The target is the N-terminal MTTase domain of the ribosomal protein uS12 methylthiotransferase RimO from Desulfosudis oleivorans.

Target sequence: MKVHLTSLGCAKNQVDSELMLGAFAAEGLTVCDDPAGADVLVVNTCAFIEDAVNEAVDTILALARYKSEGSCRRLIVCGCLPERFGEELAGALPEADFFFGTGAYHRVIEAVAGKES

Starting binder sequence: GRLLLRRLKAEEKALVAEYRDYVVEVLYLAKEKRGNRREVEDSERGQGNGPASEAEARRMIKKINVEVAAVNRKKAVVEAKLDRVIARIRAQ

This is the structural model for those sequences.
């Protein structure tokens, strides 16, 4: 199983992203550089300012195209965007499959490994 | 040929930006709605800011629902246009 992680925004998000990548490798997943070949796409979002929200949504929409034009079976959105906007985010972005706030990175690892529904 | 493909890709980019703007608008409306829902819930528990505040929050929720529905209709129109442009690009 191949996973690709896109990390947006600040240094804190980069640290969390590096921890997730390490955990993906520990679970035996192949971390890949090309989202087109990934079975699971993870985007770690920043939503501190409006430009970050716009960037996050643009990125989610671009990655969602790999569900029809690539190998992607699951698009997971985590970090500040789900934290800030809550459960209504799923209705606004049906293109993504799972949403996890900040501090829920254990659940991201489970969802990537196929343990979360 | 090449000129048509360039025009279609430019149109696709513009439509994606418009779709994203509607998504973002819905997100901010949803956040505002949640704030008003909390005021109603607090009032129902006897911890609100009074009957006038509760009534205003309920009015705002109804207004936001109407606004969200309107934005989602525009989003659906853009999505349909985008699907057609993508199909034309794929046919090139």
């Amino acid at each position: 199983m191949k996973v690709h992680l896109t990390s947006l925004g600040c240094a804190k998000n980069q640290v969390d992203s590096e921890l997730m990548l390490g955990a993906f490798a520990a679970e035996g997943l192949t971390v890949c550089d090309d989202p087109a070949g990934a079975d699971v796409l993870v985007v770690n979002t920043c939503a501190f300012i409006e430009d970050a929200v716009n960037e996050a949504v643009d990125t989610i929409l671009a990655l969602a195209r790999y569900k029809s034009e690539g190998s992607c079976r699951r698009l997971i959105v985590c970090g500040c965007l789900p934290e800030r906007f809550g459960e209504e985010l799923a209705g606004a972005l049906p293109e993504a499959d799972f949403f996890f706030g900040t501090g829920a990175y254990h659940r991201v690892i489970e969802a990537v490994a196929g343990k979360e529904s | 040929g090449r000129l048509l493909l360039r025009r279609l890709k430019a149109e696709e980019k513009a439509l994606v930006a418009e779709y994203r703007d509607y998504v973002v608008e819905v997100l901010y409306l949803a956040k505002e709605k949640r704030g008003n829902r909390r005021e109603v819930e607090d009032s129902e528990r006897g911890q609100g800011n009074g009957p006038a505040s509760e009534a205003e929050a309920r009015r705002m929720i109804k207004k936001i629902n109407v606004e969200v529905a309107a934005v989602n209709r525009k989003k659906a129109v853009v999505e349909a246009k985008l699907d057609r442009v993508i199909a034309r690009i794929r046919a090139q």

All structures and changes in binding described here are computed predictions, not measurements.

The first mutant carries V23D and Y28R in binder helix 1, where V23 rests against target V57, A92 and L93, and Y28 against target R84 and F85. It is predicted to bind far worse than the starting design, which remains the parent sequence. No reliable complex emerges, probably because charged groups are costly to bury against largely nonpolar partners.

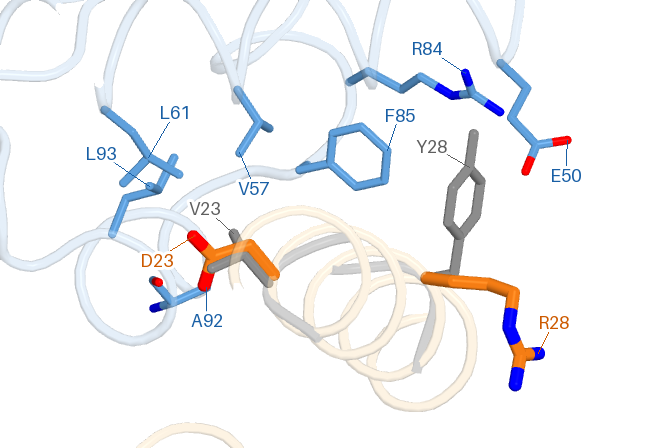
V23D and Y28R overlaid on the parent's pose, with old side chains gray, new ones orange and target residues, including V57 and F85, blue. Here and below, any dashes link polar atoms that lie close in one sampled model; the text follows the consensus of the predictions, so the two can differ.

R20K, A30G and K31E also alter helix 1. R20 touches target N54 and V57 and forms a salt bridge with D58, A30 meets target E88, and K31 lies on target F85 near the like-charged R84. This mutant is predicted to bind far better and becomes the parent sequence. E31 now pairs with target R84, G30 makes little contact, and K20 trades its salt bridge for a hydrogen bond to target N54 and contact with L61. Turning repulsion into attraction at position 31 plausibly helps, although no substitution is tested alone.

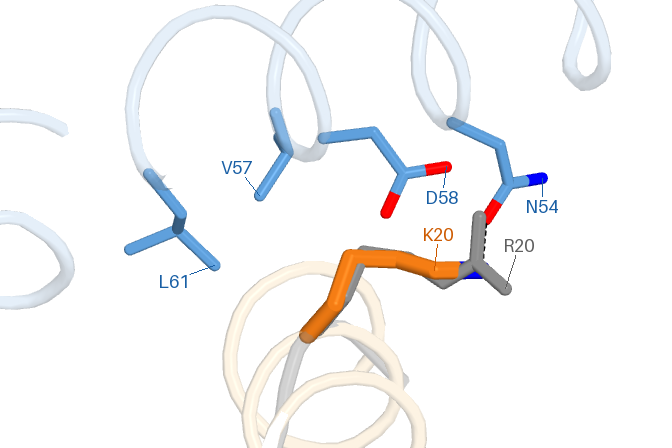
R20K beside target N54, V57, D58 and L61.

The next mutant combines V24I, Y28L and K75G. V24 contacts target V53, N54 and V57, Y28 spans target E50, V53, R84 and F85, and K75 in helix 2 hydrogen-bonds to the target's A92 backbone. Predicted binding is far worse. I24 retains only target N54, L28 scarcely reaches the surface, and the backbone bond disappears, suggesting a looser fit.

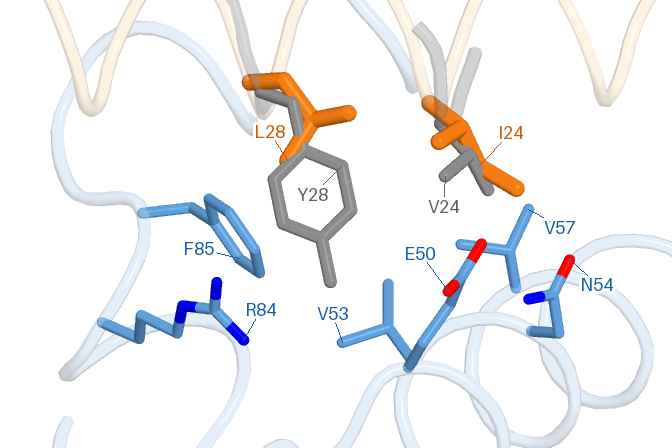
V24I and Y28L near target V53, N54, R84 and F85.

L27I, E31R and R90L change a leucine nestled among target F85, L89 and A92, the partner of target R84, and a helix 2 arginine paired with target E69. The mutant is predicted to bind far worse, with no dependable placement. Renewed repulsion at position 31 and a poorly fitting branched isoleucine could both contribute.

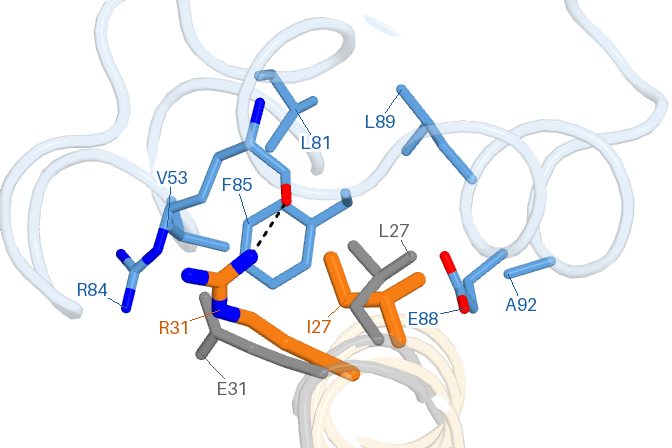
L27I and E31R near target R84, F85, L89 and A92.

V24E, E31W and K75A replace residues that contact target V57, R84 and A92, respectively. Binding is again predicted to be far worse, and the bound arrangement is uncertain. A likely cost is placing a charge beside target valines while removing a salt bridge and a hydrogen bond.

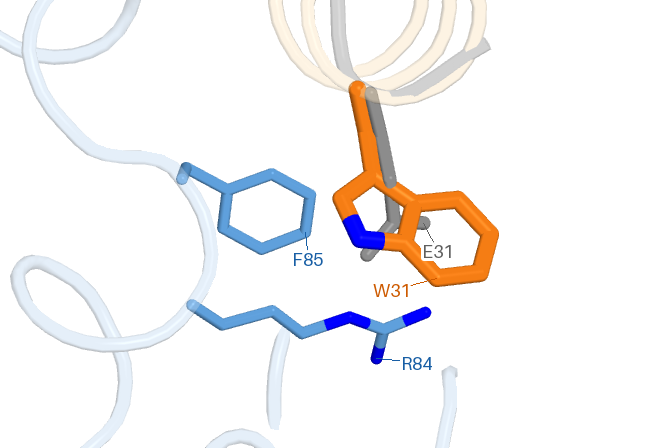
E31W overlaid on the parent's pose, beside target R84 and F85.

E12I, R34S and K75I all affect polar contacts. In helix 1, E12 pairs with target R65, while R34 pairs with target E88 and hydrogen-bonds to the R84 and F85 backbone; K75 reaches target A92. The mutant is predicted to bind far worse. None of the new residues holds a lasting contact, and binder R90 loses target E69, suggesting that these polar links matter collectively.

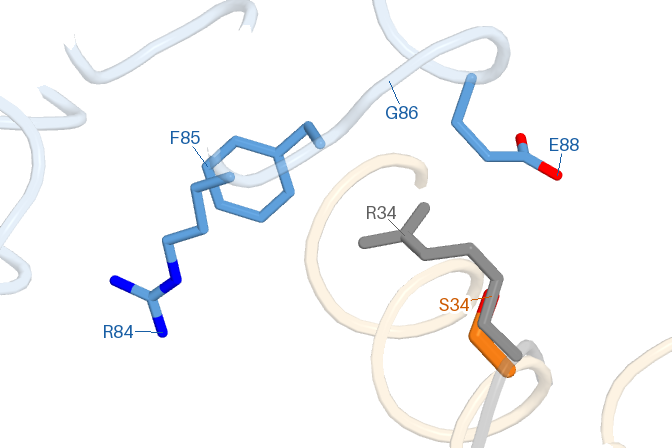
R34S near target R84, F85, G86 and E88.

With L27F and E31K, at the residues facing target L89 and R84 respectively, the design is predicted to bind far worse. It finds no well-defined position. The ring may crowd the leucine's site, and lysine probably repels target R84.

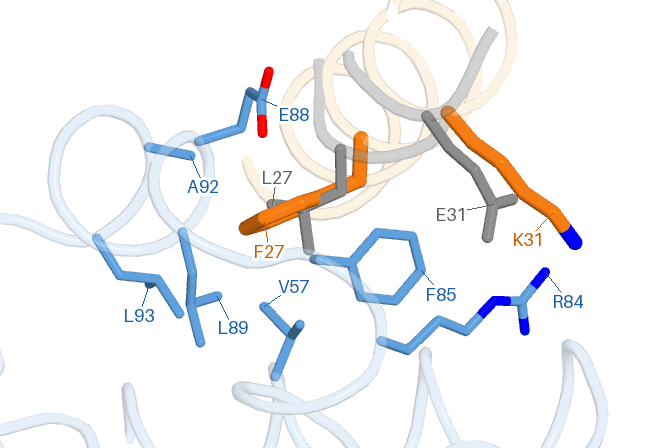
L27F and E31K overlaid on the parent's pose, near target R84, F85 and L89.

V24G and Y28W alter neighbors one helical turn apart that both touch target V53. The prediction is far worse binding, without a reliable complex. Glycine removes nonpolar surface and may loosen the helix, though its effect cannot be separated from the tryptophan's.

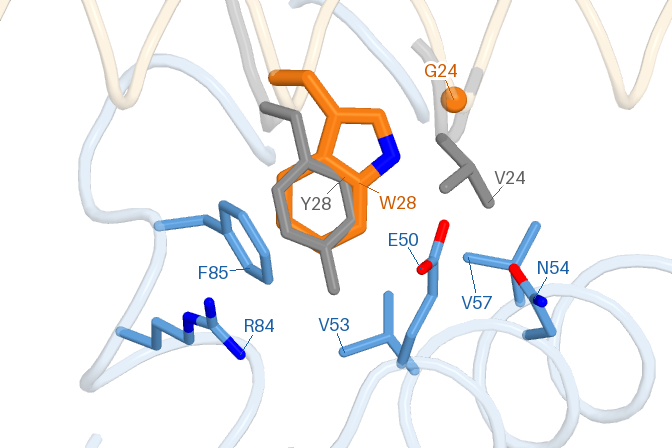
V24G and Y28W near target E50, V53, V57 and F85.

V23Y, L27V and G30Y replace two nonpolar residues that share target A92 and a glycine that grazes target E88. This mutant is predicted to bind far worse and cannot be placed with confidence. Tyrosine may be too large at position 23, and valine too short at 27.

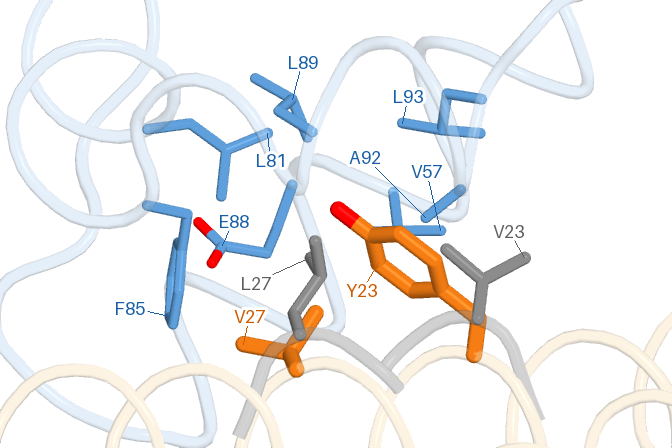
V23Y and L27V overlaid on the parent's pose, near target V57, F85, L89 and A92.

K20R restores the original residue beside target N54 and D58, while L27A shortens the side chain lying on target F85, L89 and A92. The pair is predicted to bind worse. R20 regains the salt bridge to target D58, but A27 reaches only target F85, so lost nonpolar packing probably outweighs the recovered charge pair.

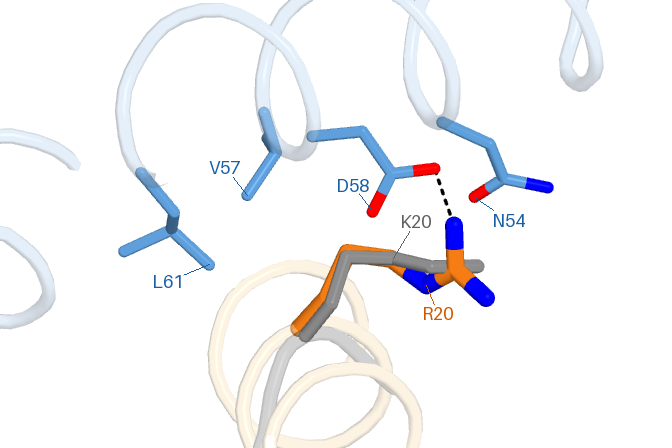
K20R beside target N54, V57, D58 and L61.

Y28W and R34N change the ring between target E50 and F85 and the arginine that holds the target backbone. Predicted binding is worse. W28 keeps the tyrosine's partners, whereas N34 only brushes the target. New salt bridges from binder K20 to target D58, and from binder K33 and R37 to target E88, apparently fail to compensate.

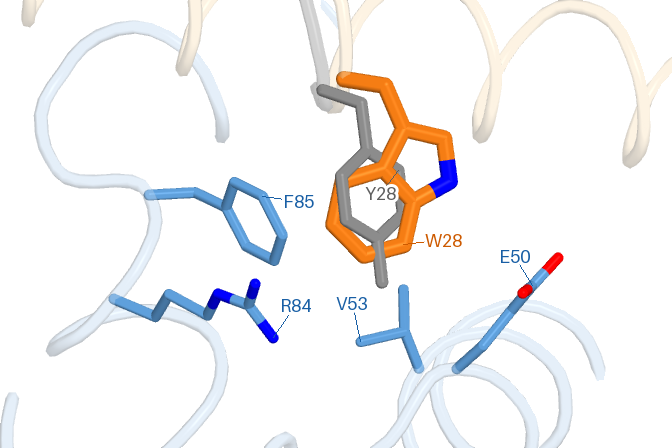
Y28W among target E50, V53, R84 and F85.

E12R reverses the charge paired with target R65, and Y28N replaces the ring resting on target E50, V53, R84 and F85. The mutant is predicted to bind worse. R12 now sits near a like charge, and N28 offers only a hydrogen bond to target E50, probably a poor exchange for broad aromatic packing.

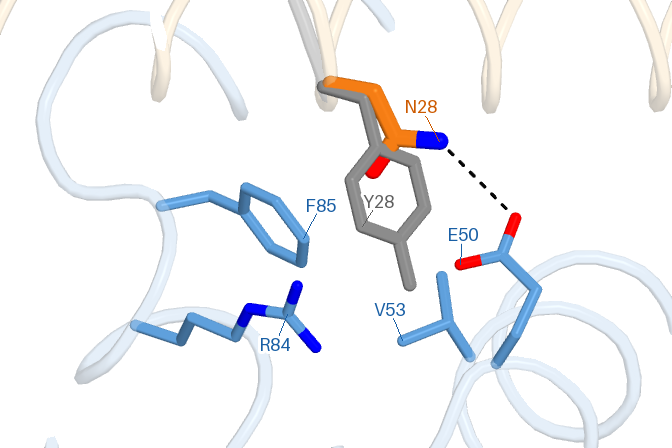
Y28N among target E50, V53, R84 and F85.

V24Y enlarges the residue against target V53 and V57, and G30N adds a side chain near target E88. The result is predicted to bind far worse, with no trustworthy bound structure. Position 24 may lack room for a ring.

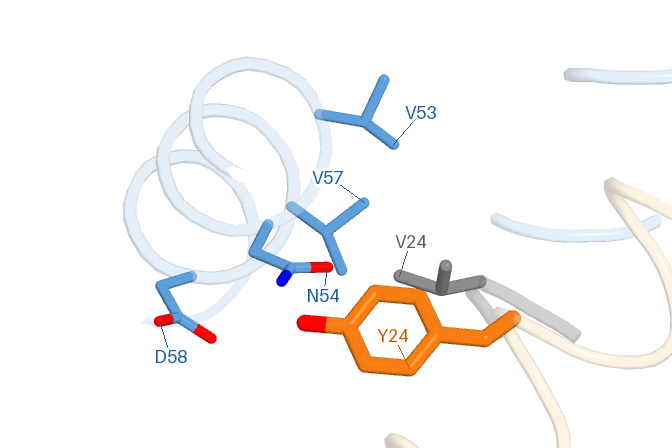
V24Y near target V53, N54, V57 and D58.

K20T, R34W and K75R replace hydrogen-bond donors to target N54, the R84 and F85 backbone, and the A92 backbone, respectively. Far worse binding is predicted, and the binder's placement is unresolved. Threonine may lack the necessary reach, and tryptophan cannot reproduce arginine's charge pairing.

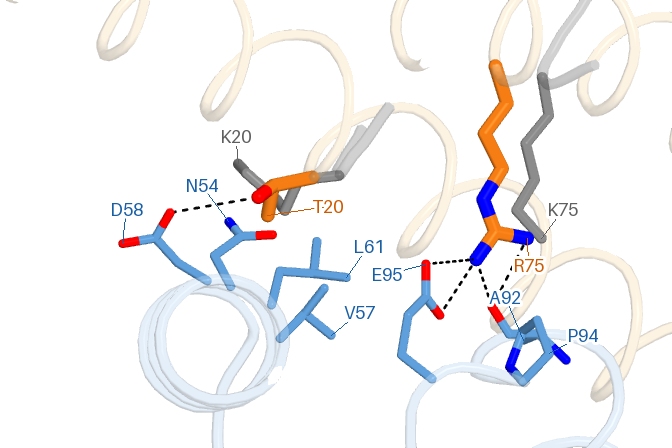
K20T and K75R near target N54, D58, A92 and E95.

E79K and D83N change two acidic helix 2 residues that make no stable contact with the target. This mutant is predicted to bind better and becomes the parent sequence. K79 forms a salt bridge with target E95, while N83 remains unengaged. The new pair and the reduced negative charge may both help, even though binder Y28 and R34 lose some packing.

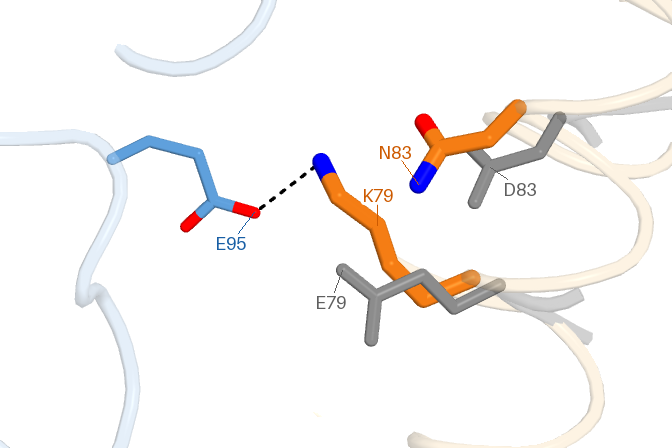
E79K and D83N with target E95.

L27R, E31Q and I86V alter the leucine against target F85 and L89, the partner of target R84, and a helix 2 residue touching target R65. Relative to the new parent sequence, the mutant is predicted to bind far worse. No convincing complex forms, plausibly in part because arginine brings charge into a hydrophobic site.

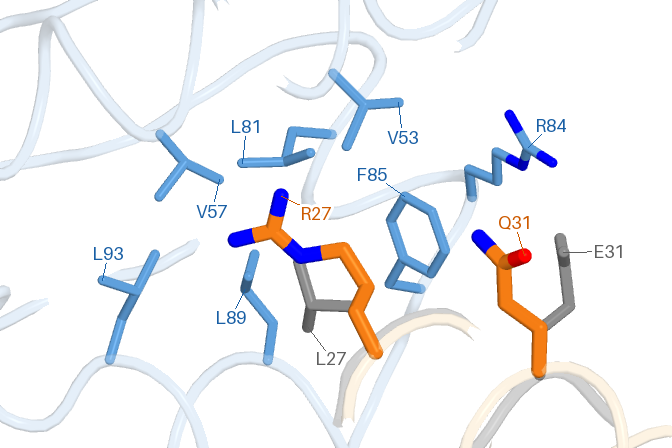
L27R and E31Q overlaid on the parent's pose, near target R84, F85 and L89.

G30Y, E31Q and K79A replace the glycine near target E88 and the residues paired with target R84 and E95. Binding is predicted to be far worse. Y30 leans on target E88 and Q31 hydrogen-bonds to target R84, but both salt bridges vanish, as does one from binder R37 to target E87. Neutral contacts seem not to replace these charge pairs.

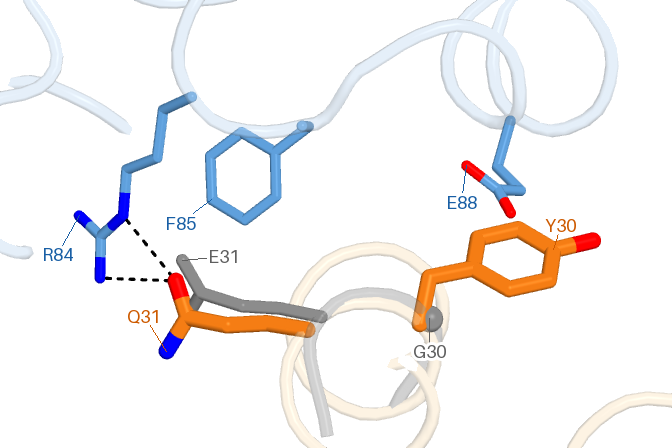
G30Y and E31Q near target R84, F85 and E88.

K20Y and R90N change the lysine lying along target N54, V57, D58 and L61 and the arginine paired with target E69. The mutant is predicted to bind far worse. Y20 keeps the lysine's partners, but N90 disengages, and binder V24 and Y28 lose target V53 and E50, respectively. The missing salt bridge and disturbed helix 1 packing may share responsibility.

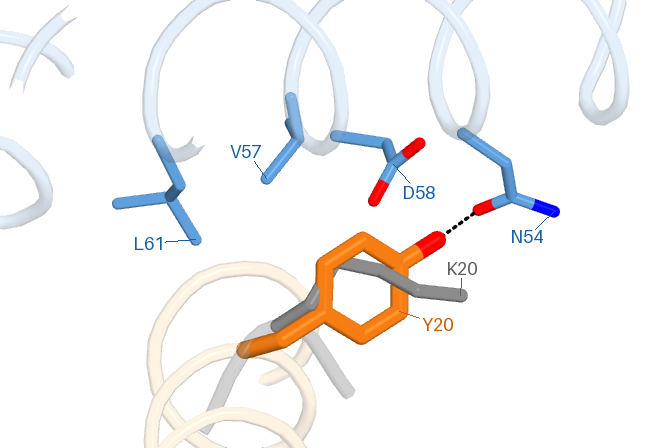
K20Y beside target N54, V57, D58 and L61.

The best design overall carries R20K, A30G, K31E, E79K and D83N. It has a confidently modelled interface and is predicted to bind far better than the starting design.

Final binder sequence: GRLLLRRLKAEEKALVAEYKDYVVEVLYLGEEKRGNRREVEDSERGQGNGPASEAEARRMIKKINVEVAAVNRKKAVVKAKLNRVIARIRAQ

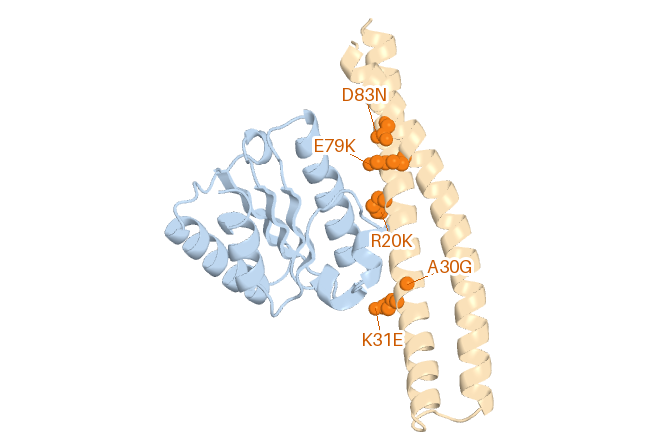
The final complex, with the target pale blue, the binder pale orange and side chains that differ from the start as orange spheres.

The predictions favor a binder helix that lays compact nonpolar side chains, V23, V24, V26 and L27, across target V53, V57, F85, L89, A92 and L93. Aromatic residues flank this core, with binder Y19 on target L61 and E95, and binder Y28 on target E50 and F85. Around it, charges are best kept complementary: acidic residues at binder positions 12 and 31 for target R65 and R84, and basic ones at 37, 79 and 90 for target E87, E95 and E69. Long hydrogen-bond donors suit binder positions 20, 34 and 75, which reach target N54 and the target backbone.

Because substitutions come in groups, each positional preference is an inference. Taken together, the predictions argue against adding charge or changing size and shape at binder positions 23, 24 and 27, removing the ring at 28, shortening 34, or setting positive charge opposite target R65 and R84.